# Designing a minibinder against UPF0235 protein C4553_01400

The target is UPF0235 protein C4553_01400, shown here as a single chain: MKIFVKAKPNSKTEKVEQINEANFNVFVKEPPVQGKANKAIILALARHFNTSPSKISIISGHNSRQKVIKIIE

The starting design is a 78-residue minibinder: SLLELMRKAAEDPVNFGFLLHKVSRAILRDEFGIDPDNSSEEEAELQSEIYDRLEAEYAEYGDPEIALRRVLEILARR

Computed backbone of the complex, before any changes:
């Protein structure tokens, strides 16, 4: 499964907002230092989808606020 | 082409983000000569700004052709 994520770092809360079947806004508290925000995004999505973080990978946009993310089902 | 991708994005709400992301990556490559798969933090930030501008212009005008032209005009003035 692939999803498109717009990352919102430096948020006051952590939230996964589903826009449609494939488009999500992911709010994380961590700063836009890519390693920290990226880890938080993966963990937030793992909780949202009730799956392991090991099944979630960023396949495009590692350094971008817009990301293509693969989720192994 | 860029316009074909923008039109597809306008026609497909489910794939809008993926298609607009493709447009932003193509603009980065075609207009700036930057490989979107091998870009610096600053270059990736430029790509993010291009995406946000494309989205904003499309939301404002509701027309993929107008949105694309406005973004390209804005970038040409840099």
């Amino acid at each position: 499964m692939k999803i498109f994520v717009k990352a919102k770092p430096n948020s006051k809360t952590e939230k996964v907002e589903q826009i449609n079947e494939a488009n999500f806004n992911v709010f994380v508290k961590e700063p836009p230092v890519q390693g920290k925000a990226n880890k938080a995004i993966i963990l937030a999505l793992a909780r949202h989808f009730n799956t392991s973080p090991s099944k979630i990978s960023i396949i495009s946009g590692h350094n971008s606020r817009q990301k293509v993310i693969k989720i192994i089902e | 082409s860029l316009l074909e991708l923008m039109r597809k994005a306008a026609e497909d709400p489910v794939n809008f983000g993926f298609l607009l992301h493709k447009v932003s990556r193509a603009i980065l490559r075609d207009e700036f000569g930057i490989d979107p798969d091998n870009s610096s933090e600053e270059e990736a930030e430029l790509q993010s700004e291009i995406y946000d501008r494309l989205e904003a212009e499309y939301a404002e005008y509701g027309d993929p052709e107008i949105a694309l032209r406005r973004v390209l005009e804005i970038l040409a003035r840099r």

All structures and binding changes described here come from computer predictions, and none were measured in a lab.

1. The first candidate carried two substitutions in the starting design, which served as the first reference: P13R and H21V. P13, in a loop, used its backbone to hydrogen-bond target N20. H21, on the binder's second helix, lay against target F4 and Q66 and hydrogen-bonded S60. Predicted affinity decreased sharply, and the reference stayed. The model could not place the variant reliably, so its new contacts are unknown. Valine cannot make a side-chain hydrogen bond, so losing the one to S60 may have contributed, but the pair doesn't show which change mattered more.

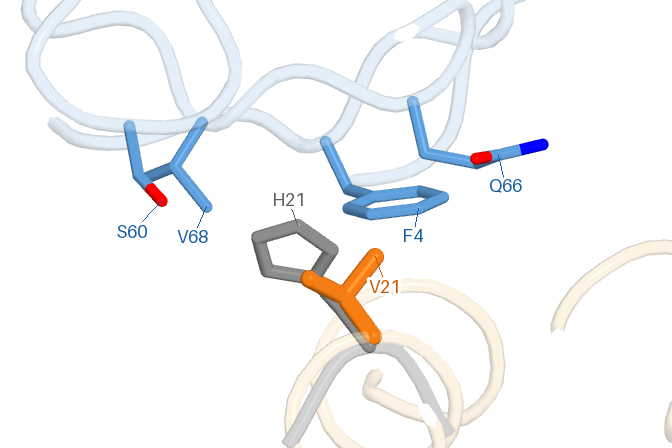
Binder H21V laid onto the earlier design's pose, with the old side chain in gray, the new one in orange and target residues F4, S60, Q66 and V68 in blue. Each close-up shows one of several predicted models, with close polar atoms joined by dashes; the text goes by what most predictions agree on, which may be fewer bonds.

2. The next candidate was F18H. F18 sits on the second helix, where its ring rested against target K2, I3, F4, A22 and V68, a largely greasy surface. The candidate ranked far worse, leaving the reference unchanged. Again the prediction gave no trustworthy placement. A likely reason is polarity: histidine is also a ring, but a more polar one, and so less suited to neighbors such as I3, F4 and V68.

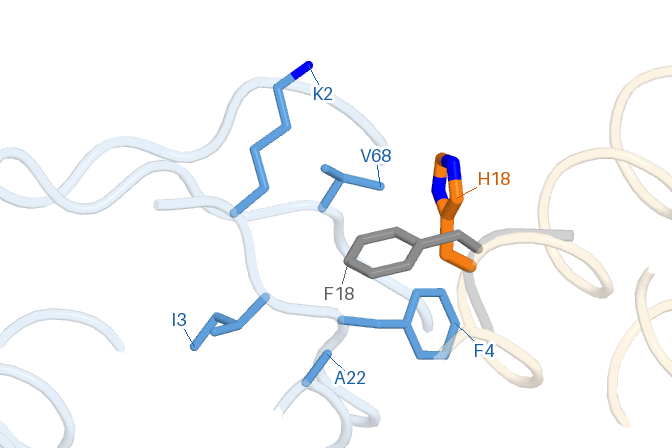
Binder F18H laid onto the earlier design's pose, with target residues K2, I3, F4, A22 and V68.

3. V14E changed a loop residue just before the second helix. V14 met the target through its backbone, which hydrogen-bonded N23. Computed binding went down by a large margin, and the reference was kept. No dependable pose came back for the variant. The contacts don't explain the size of the drop, since the recorded bond came from the backbone and not from the valine side chain.

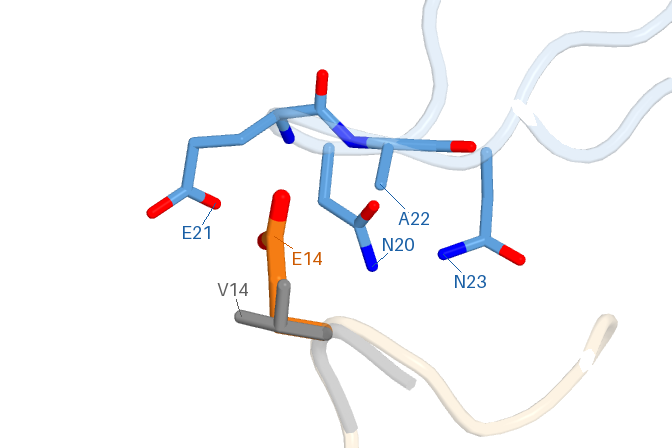
Binder V14E laid onto the earlier design's pose, with target residues N20, E21, A22 and N23.

4. This candidate paired G17N with K22E, both on the second helix. G17 had a backbone hydrogen bond to target N23, while K22 had no lasting contact with the target. The pair is expected to enhance affinity, and it became the new reference. N17 now lay against F4 and hydrogen-bonded N23, whereas E22 still touched nothing consistently. Elsewhere, the S39 backbone bonded to N63 and Y51 settled against K6, while the backbone bonds from P13 and V14 and the contact between F18 and A22 disappeared. Asparagine offers a polar side chain that glycine lacks, which may have helped, though K22E was never tested separately.

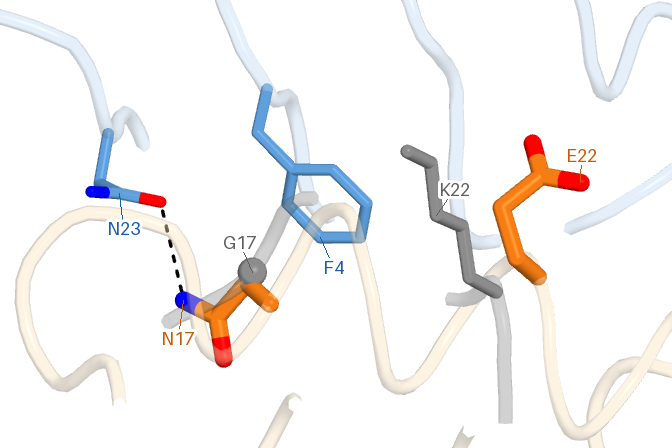
Binder G17N and K22E, with target residues F4 and N23.

5. N17E and E41K were tried together. In the reference, N17 touched target F4 and hydrogen-bonded N23, and E41, on the third helix, hydrogen-bonded the backbone of Q34. Predicted affinity decreased strongly, so the reference held. The variant could not be positioned with any certainty. One possible factor is that N17E puts a negative charge beside the greasy ring of F4, but E41K also reversed a charge, and the two effects cannot be separated.

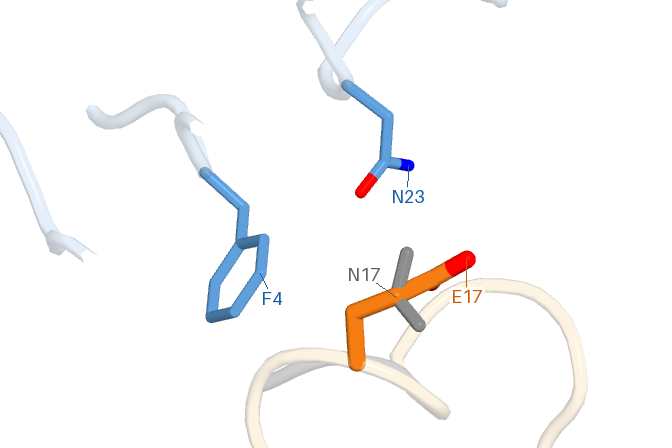
Binder N17E laid onto the earlier design's pose, with target residues F4 and N23.

6. E41Y was a single substitution on the third helix, replacing the glutamate that hydrogen-bonded the backbone of target Q34. The candidate ranked better than the reference and took its place. Y41 gave up the bond to Q34, lay against P32 and N63, and hydrogen-bonded N63. Nearby, A44 gained contact with S64, and S48 gained a hydrogen bond to Q66. The gain probably reflects tyrosine's large aromatic ring, which offers more surface to P32 than glutamate does.

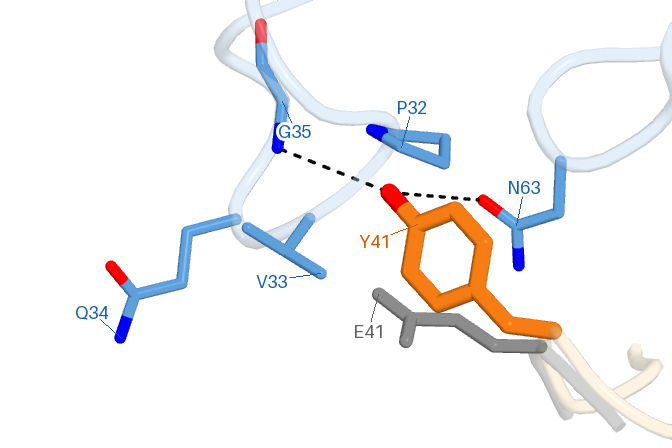
Binder E41Y, with target residues P32, V33, Q34, G35 and N63.

7. V14E returned in this candidate, now joined by A44G. By this stage V14 had no lasting contact with the target, while A44, on the third helix, touched target N63 and S64. The pair is expected to enhance affinity, and it became the reference. E14 made no steady contact either, and G44 kept only a faint touch on N63 and S64. F18 regained A22, while S48 lost its bond to Q66. These contacts don't clearly account for the improvement, and the two substitutions were not separated. V14E had ranked far worse alone in the starting design, so its effect may depend on its surroundings.

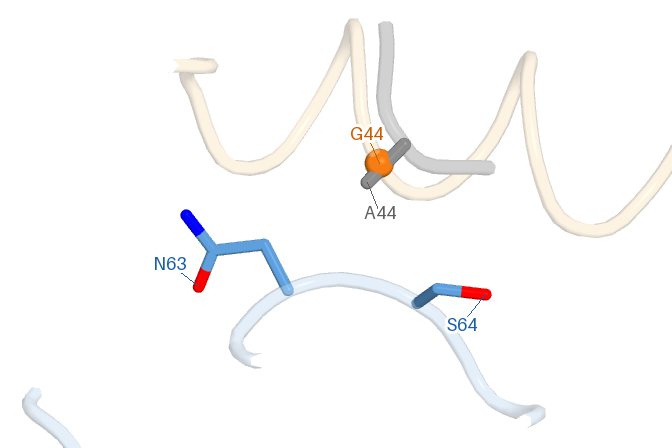
Binder A44G, with target residues N63 and S64.

8. F18W and H21Q altered two neighbors on the second helix. F18 was in contact with target I3, F4, A22 and V68, and H21 touched F4 and hydrogen-bonded S60. Computed binding went down markedly, and the reference remained. W18 reached K2, I3, F4 and V68 but not A22. Q21 still met F4, but its hydrogen bond went to the backbone of Q66 instead of to S60, and S48 lost its bond to S64. Tryptophan is bulkier than phenylalanine and may fit less well here, although H21Q could equally be responsible.

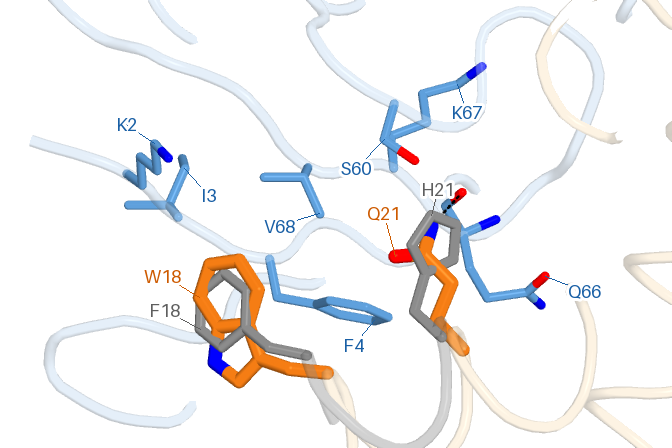
Binder F18W and H21Q, with target residues K2, I3, F4, S60, Q66, K67 and V68.

9. N17S swapped one small polar residue for another at the position that touched target F4 and hydrogen-bonded N23. Predicted affinity was essentially unchanged, and the reference was retained. S17 kept both contacts. The S48 backbone gained a hydrogen bond to Q66, and Y51 lost its contact with K6. Serine is also small and able to hydrogen-bond, which probably explains why it served about as well.

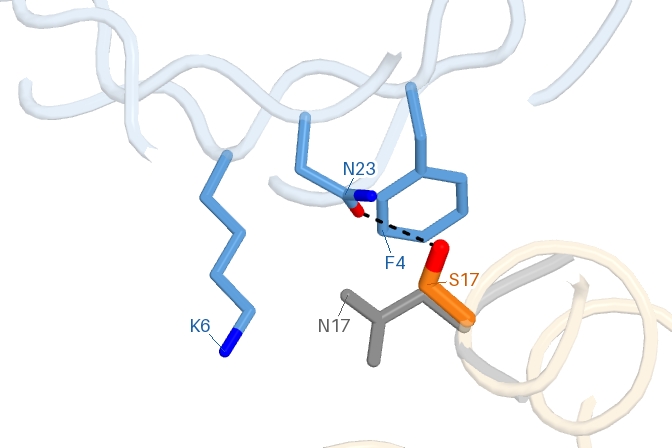
Binder N17S, with target residues F4, K6 and N23.

10. F18Y was combined with S48R. F18 covered target I3, F4, A22 and V68. S48, on the third helix, hydrogen-bonded S64 and the backbone of R65, and also rested against R65. The candidate ranked far worse, so the reference carried on. The model offered no reliable placement. Arginine at position 48 would put a second positive charge close to R65, and repulsion between the two may have contributed, but this pair alone cannot assign the loss.

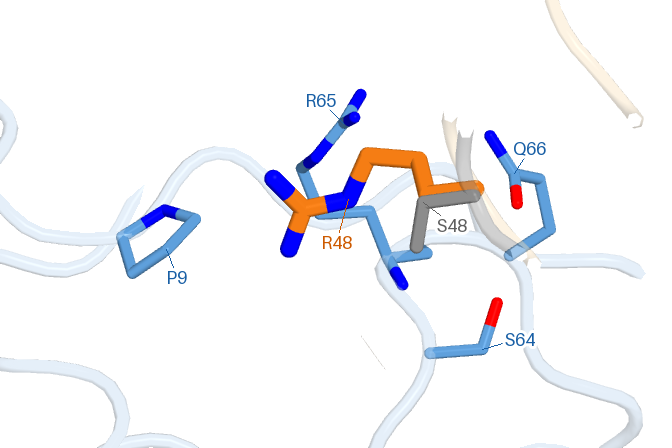
Binder S48R laid onto the earlier design's pose, with target residues P9, S64, R65 and Q66.

11. F18Y was then tested by itself, at the same position facing target I3, F4, A22 and V68. It is expected to reduce affinity, and the reference stood. Y18 kept its contact with V68 but lost the other three. Tyrosine is phenylalanine plus a polar hydroxyl, which may be unwelcome against this greasy surface. The drop was smaller than for F18Y/S48R, which suggests that S48R added harm of its own.

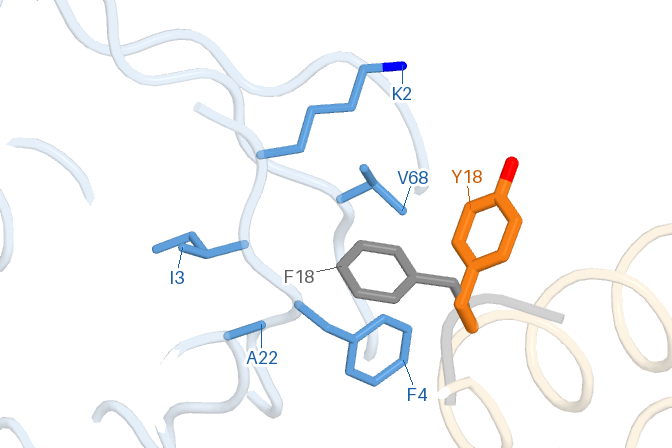
Binder F18Y, with target residues K2, I3, F4, A22 and V68.

12. S40N fell in the loop before the third helix, where S40 only grazed target N63. The candidate ranked about level with the reference, which was kept. N40 made the same slight contact with N63, and F18 lost its contact with A22. With so little contact at position 40 before or after, a small effect is unsurprising.

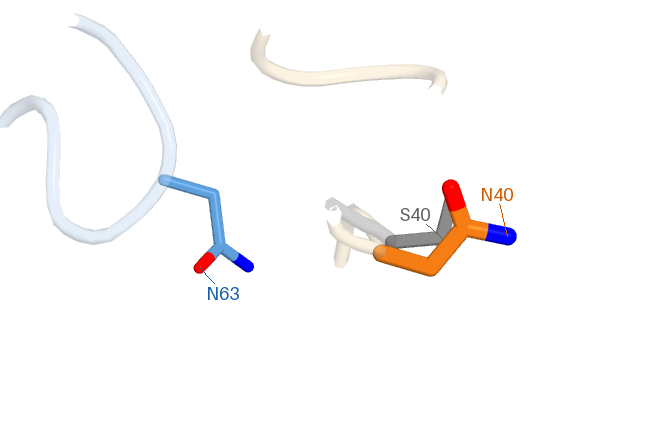
Binder S40N, with target residue N63.

13. F18L replaced the phenylalanine against target I3, F4, A22 and V68 with another greasy side chain. Computed binding went down, and the reference did not change. L18 held on to V68 alone. Leucine is hydrophobic but smaller and not aromatic, so greasiness by itself was probably not enough to cover this surface.

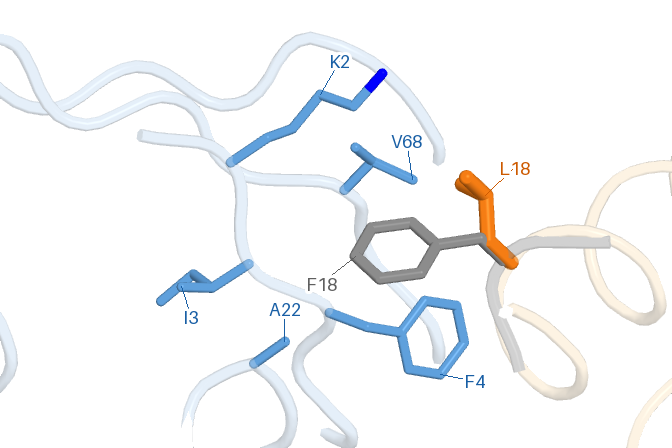
Binder F18L, with target residues K2, I3, F4, A22 and V68.

14. H21T changed the histidine that touched target F4 and hydrogen-bonded S60. Predicted affinity decreased by a wide margin, and the reference stayed in place. T21 came only lightly near F4 and Q66, the bond to S60 was gone, and F18 lost A22. Threonine can hydrogen-bond, but it is smaller than histidine, which may be why it failed to replace these contacts.

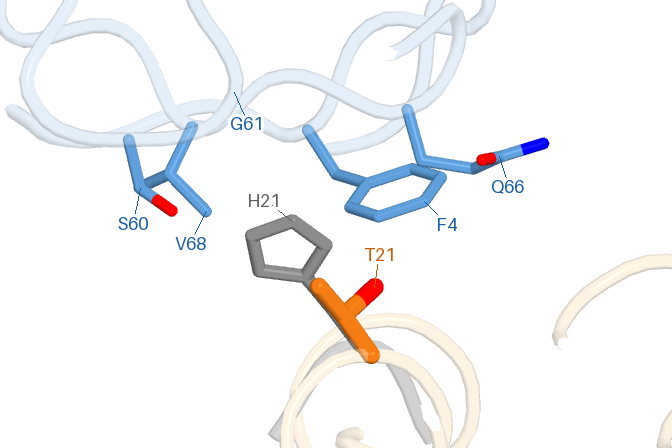
Binder H21T, with target residues F4, S60, G61, Q66 and V68.

15. S40Y and G44E were introduced together. S40 and G44 each made only marginal contact with the target, S40 with N63 and G44 with N63 and S64. The candidate ranked far worse, and the reference was unaffected. Its pose was too uncertain to interpret. Both new side chains are much larger than the old ones, so crowding is possible, but the pair doesn't show which one was at fault.

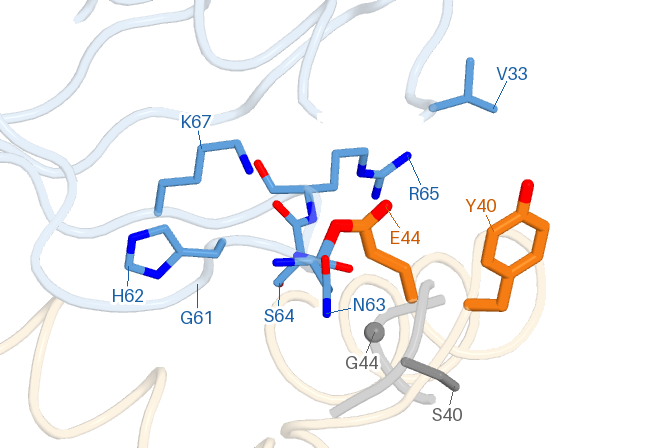
Binder S40Y and G44E, with target residues V33, G61, H62, N63, S64, R65 and K67.

16. Q47R and S48G were adjacent substitutions on the third helix. Q47 skimmed target S64 and Q66, while S48 hydrogen-bonded S64 and the backbone of R65 and rested against R65. The pair is expected to reduce affinity greatly, so the reference persisted. R47 gained hydrogen bonds to S64 and Q66, and Y41 gained one to the backbone of P32 along with contact with N63. G48 was left with slight contact with S64 and Q66, and Y51 lost K6. Glycine has no side chain to replace serine's hydrogen bonds, a likely part of the loss.

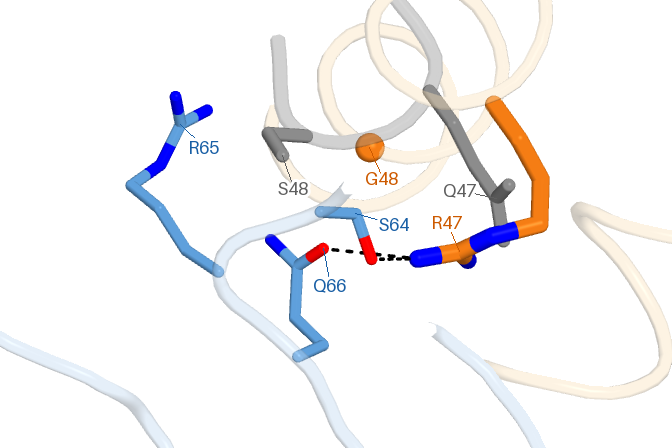
Binder Q47R and S48G, with target residues S64, R65 and Q66.

17. F18M was paired with D52R. F18 covered target I3, F4, A22 and V68, and D52, on the third helix, formed a salt bridge with R65 and a hydrogen bond to Q66. Computed binding went down heavily, and the reference was retained. No trustworthy pose emerged. D52R replaces an attractive charge with one that should repel R65, a plausible cause, though F18M may have added to the damage.

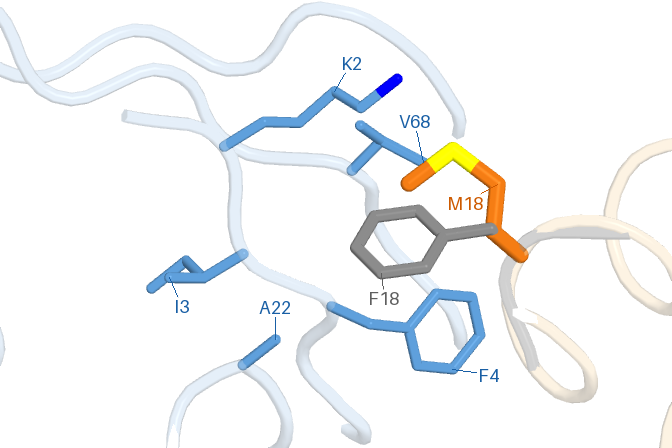
Binder F18M laid onto the earlier design's pose, with target residues K2, I3, F4, A22 and V68.

18. N17H and F18W changed two consecutive residues on the second helix. N17 touched target F4 and hydrogen-bonded N23, and F18 lay against I3, F4, A22 and V68. The candidate ranked far worse than the reference. The binder was predicted in a different pose, with H17 against I59 and V68, and W18 against Q66, K67 and V68 with a backbone hydrogen bond to S60. Both new side chains are bulkier, which may have disfavored the original arrangement, but their effects cannot be told apart.

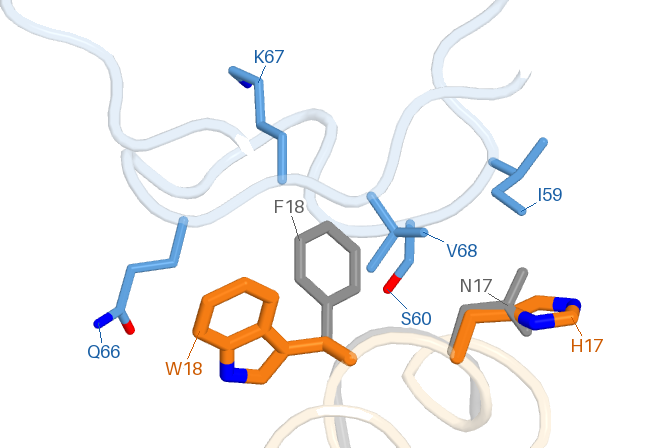
Binder N17H and F18W, with the old binder laid onto the new pose and target residues I59, S60, Q66, K67 and V68.

The best design overall was therefore the reference set by the seventh candidate, carrying V14E, G17N, K22E, E41Y and A44G. It ranked far better than the starting design, with a confidently predicted interface: SLLELMRKAAEDPENFNFLLHEVSRAILRDEFGIDPDNSSYEEGELQSEIYDRLEAEYAEYGDPEIALRRVLEILARR

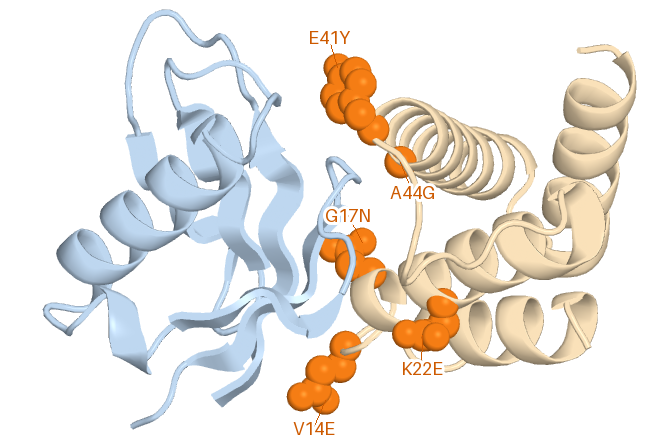
The whole final complex, with the target in pale blue, the binder in pale orange and the side chains that differ from the start as orange spheres.

What does this target want from a binder? The predictions favor phenylalanine at binder position 18, against the greasy surface of target I3, F4, A22 and V68. Histidine, tyrosine and leucine each ranked worse there alone, and tryptophan and methionine appeared only in pairs that failed. Position 21 favors histidine, which touches F4 and bonds S60. Threonine alone did far worse, while valine and glutamine were tested only in failing pairs.

Position 17 suits a small polar side chain that can meet F4 and N23, with asparagine and serine about equal. At position 41, tyrosine beside P32 and N63 gave the one improvement that can be credited to a single substitution.

Around target R65, the predictions favor serine at position 48 and aspartate at 52. Placing arginine at either is best avoided, although both were tested only in pairs. The final model also shows E55 in a salt bridge with K6, a sensible charge match that was never tested.

Some lessons remain open. Position 40 tolerated asparagine, but tyrosine there and glutamate at 44 failed together. Glycine at 44 and glutamate at 14 helped as a pair, yet glutamate at 14 did badly in the starting design, so a substitution that fails in one context may deserve another look in a later one.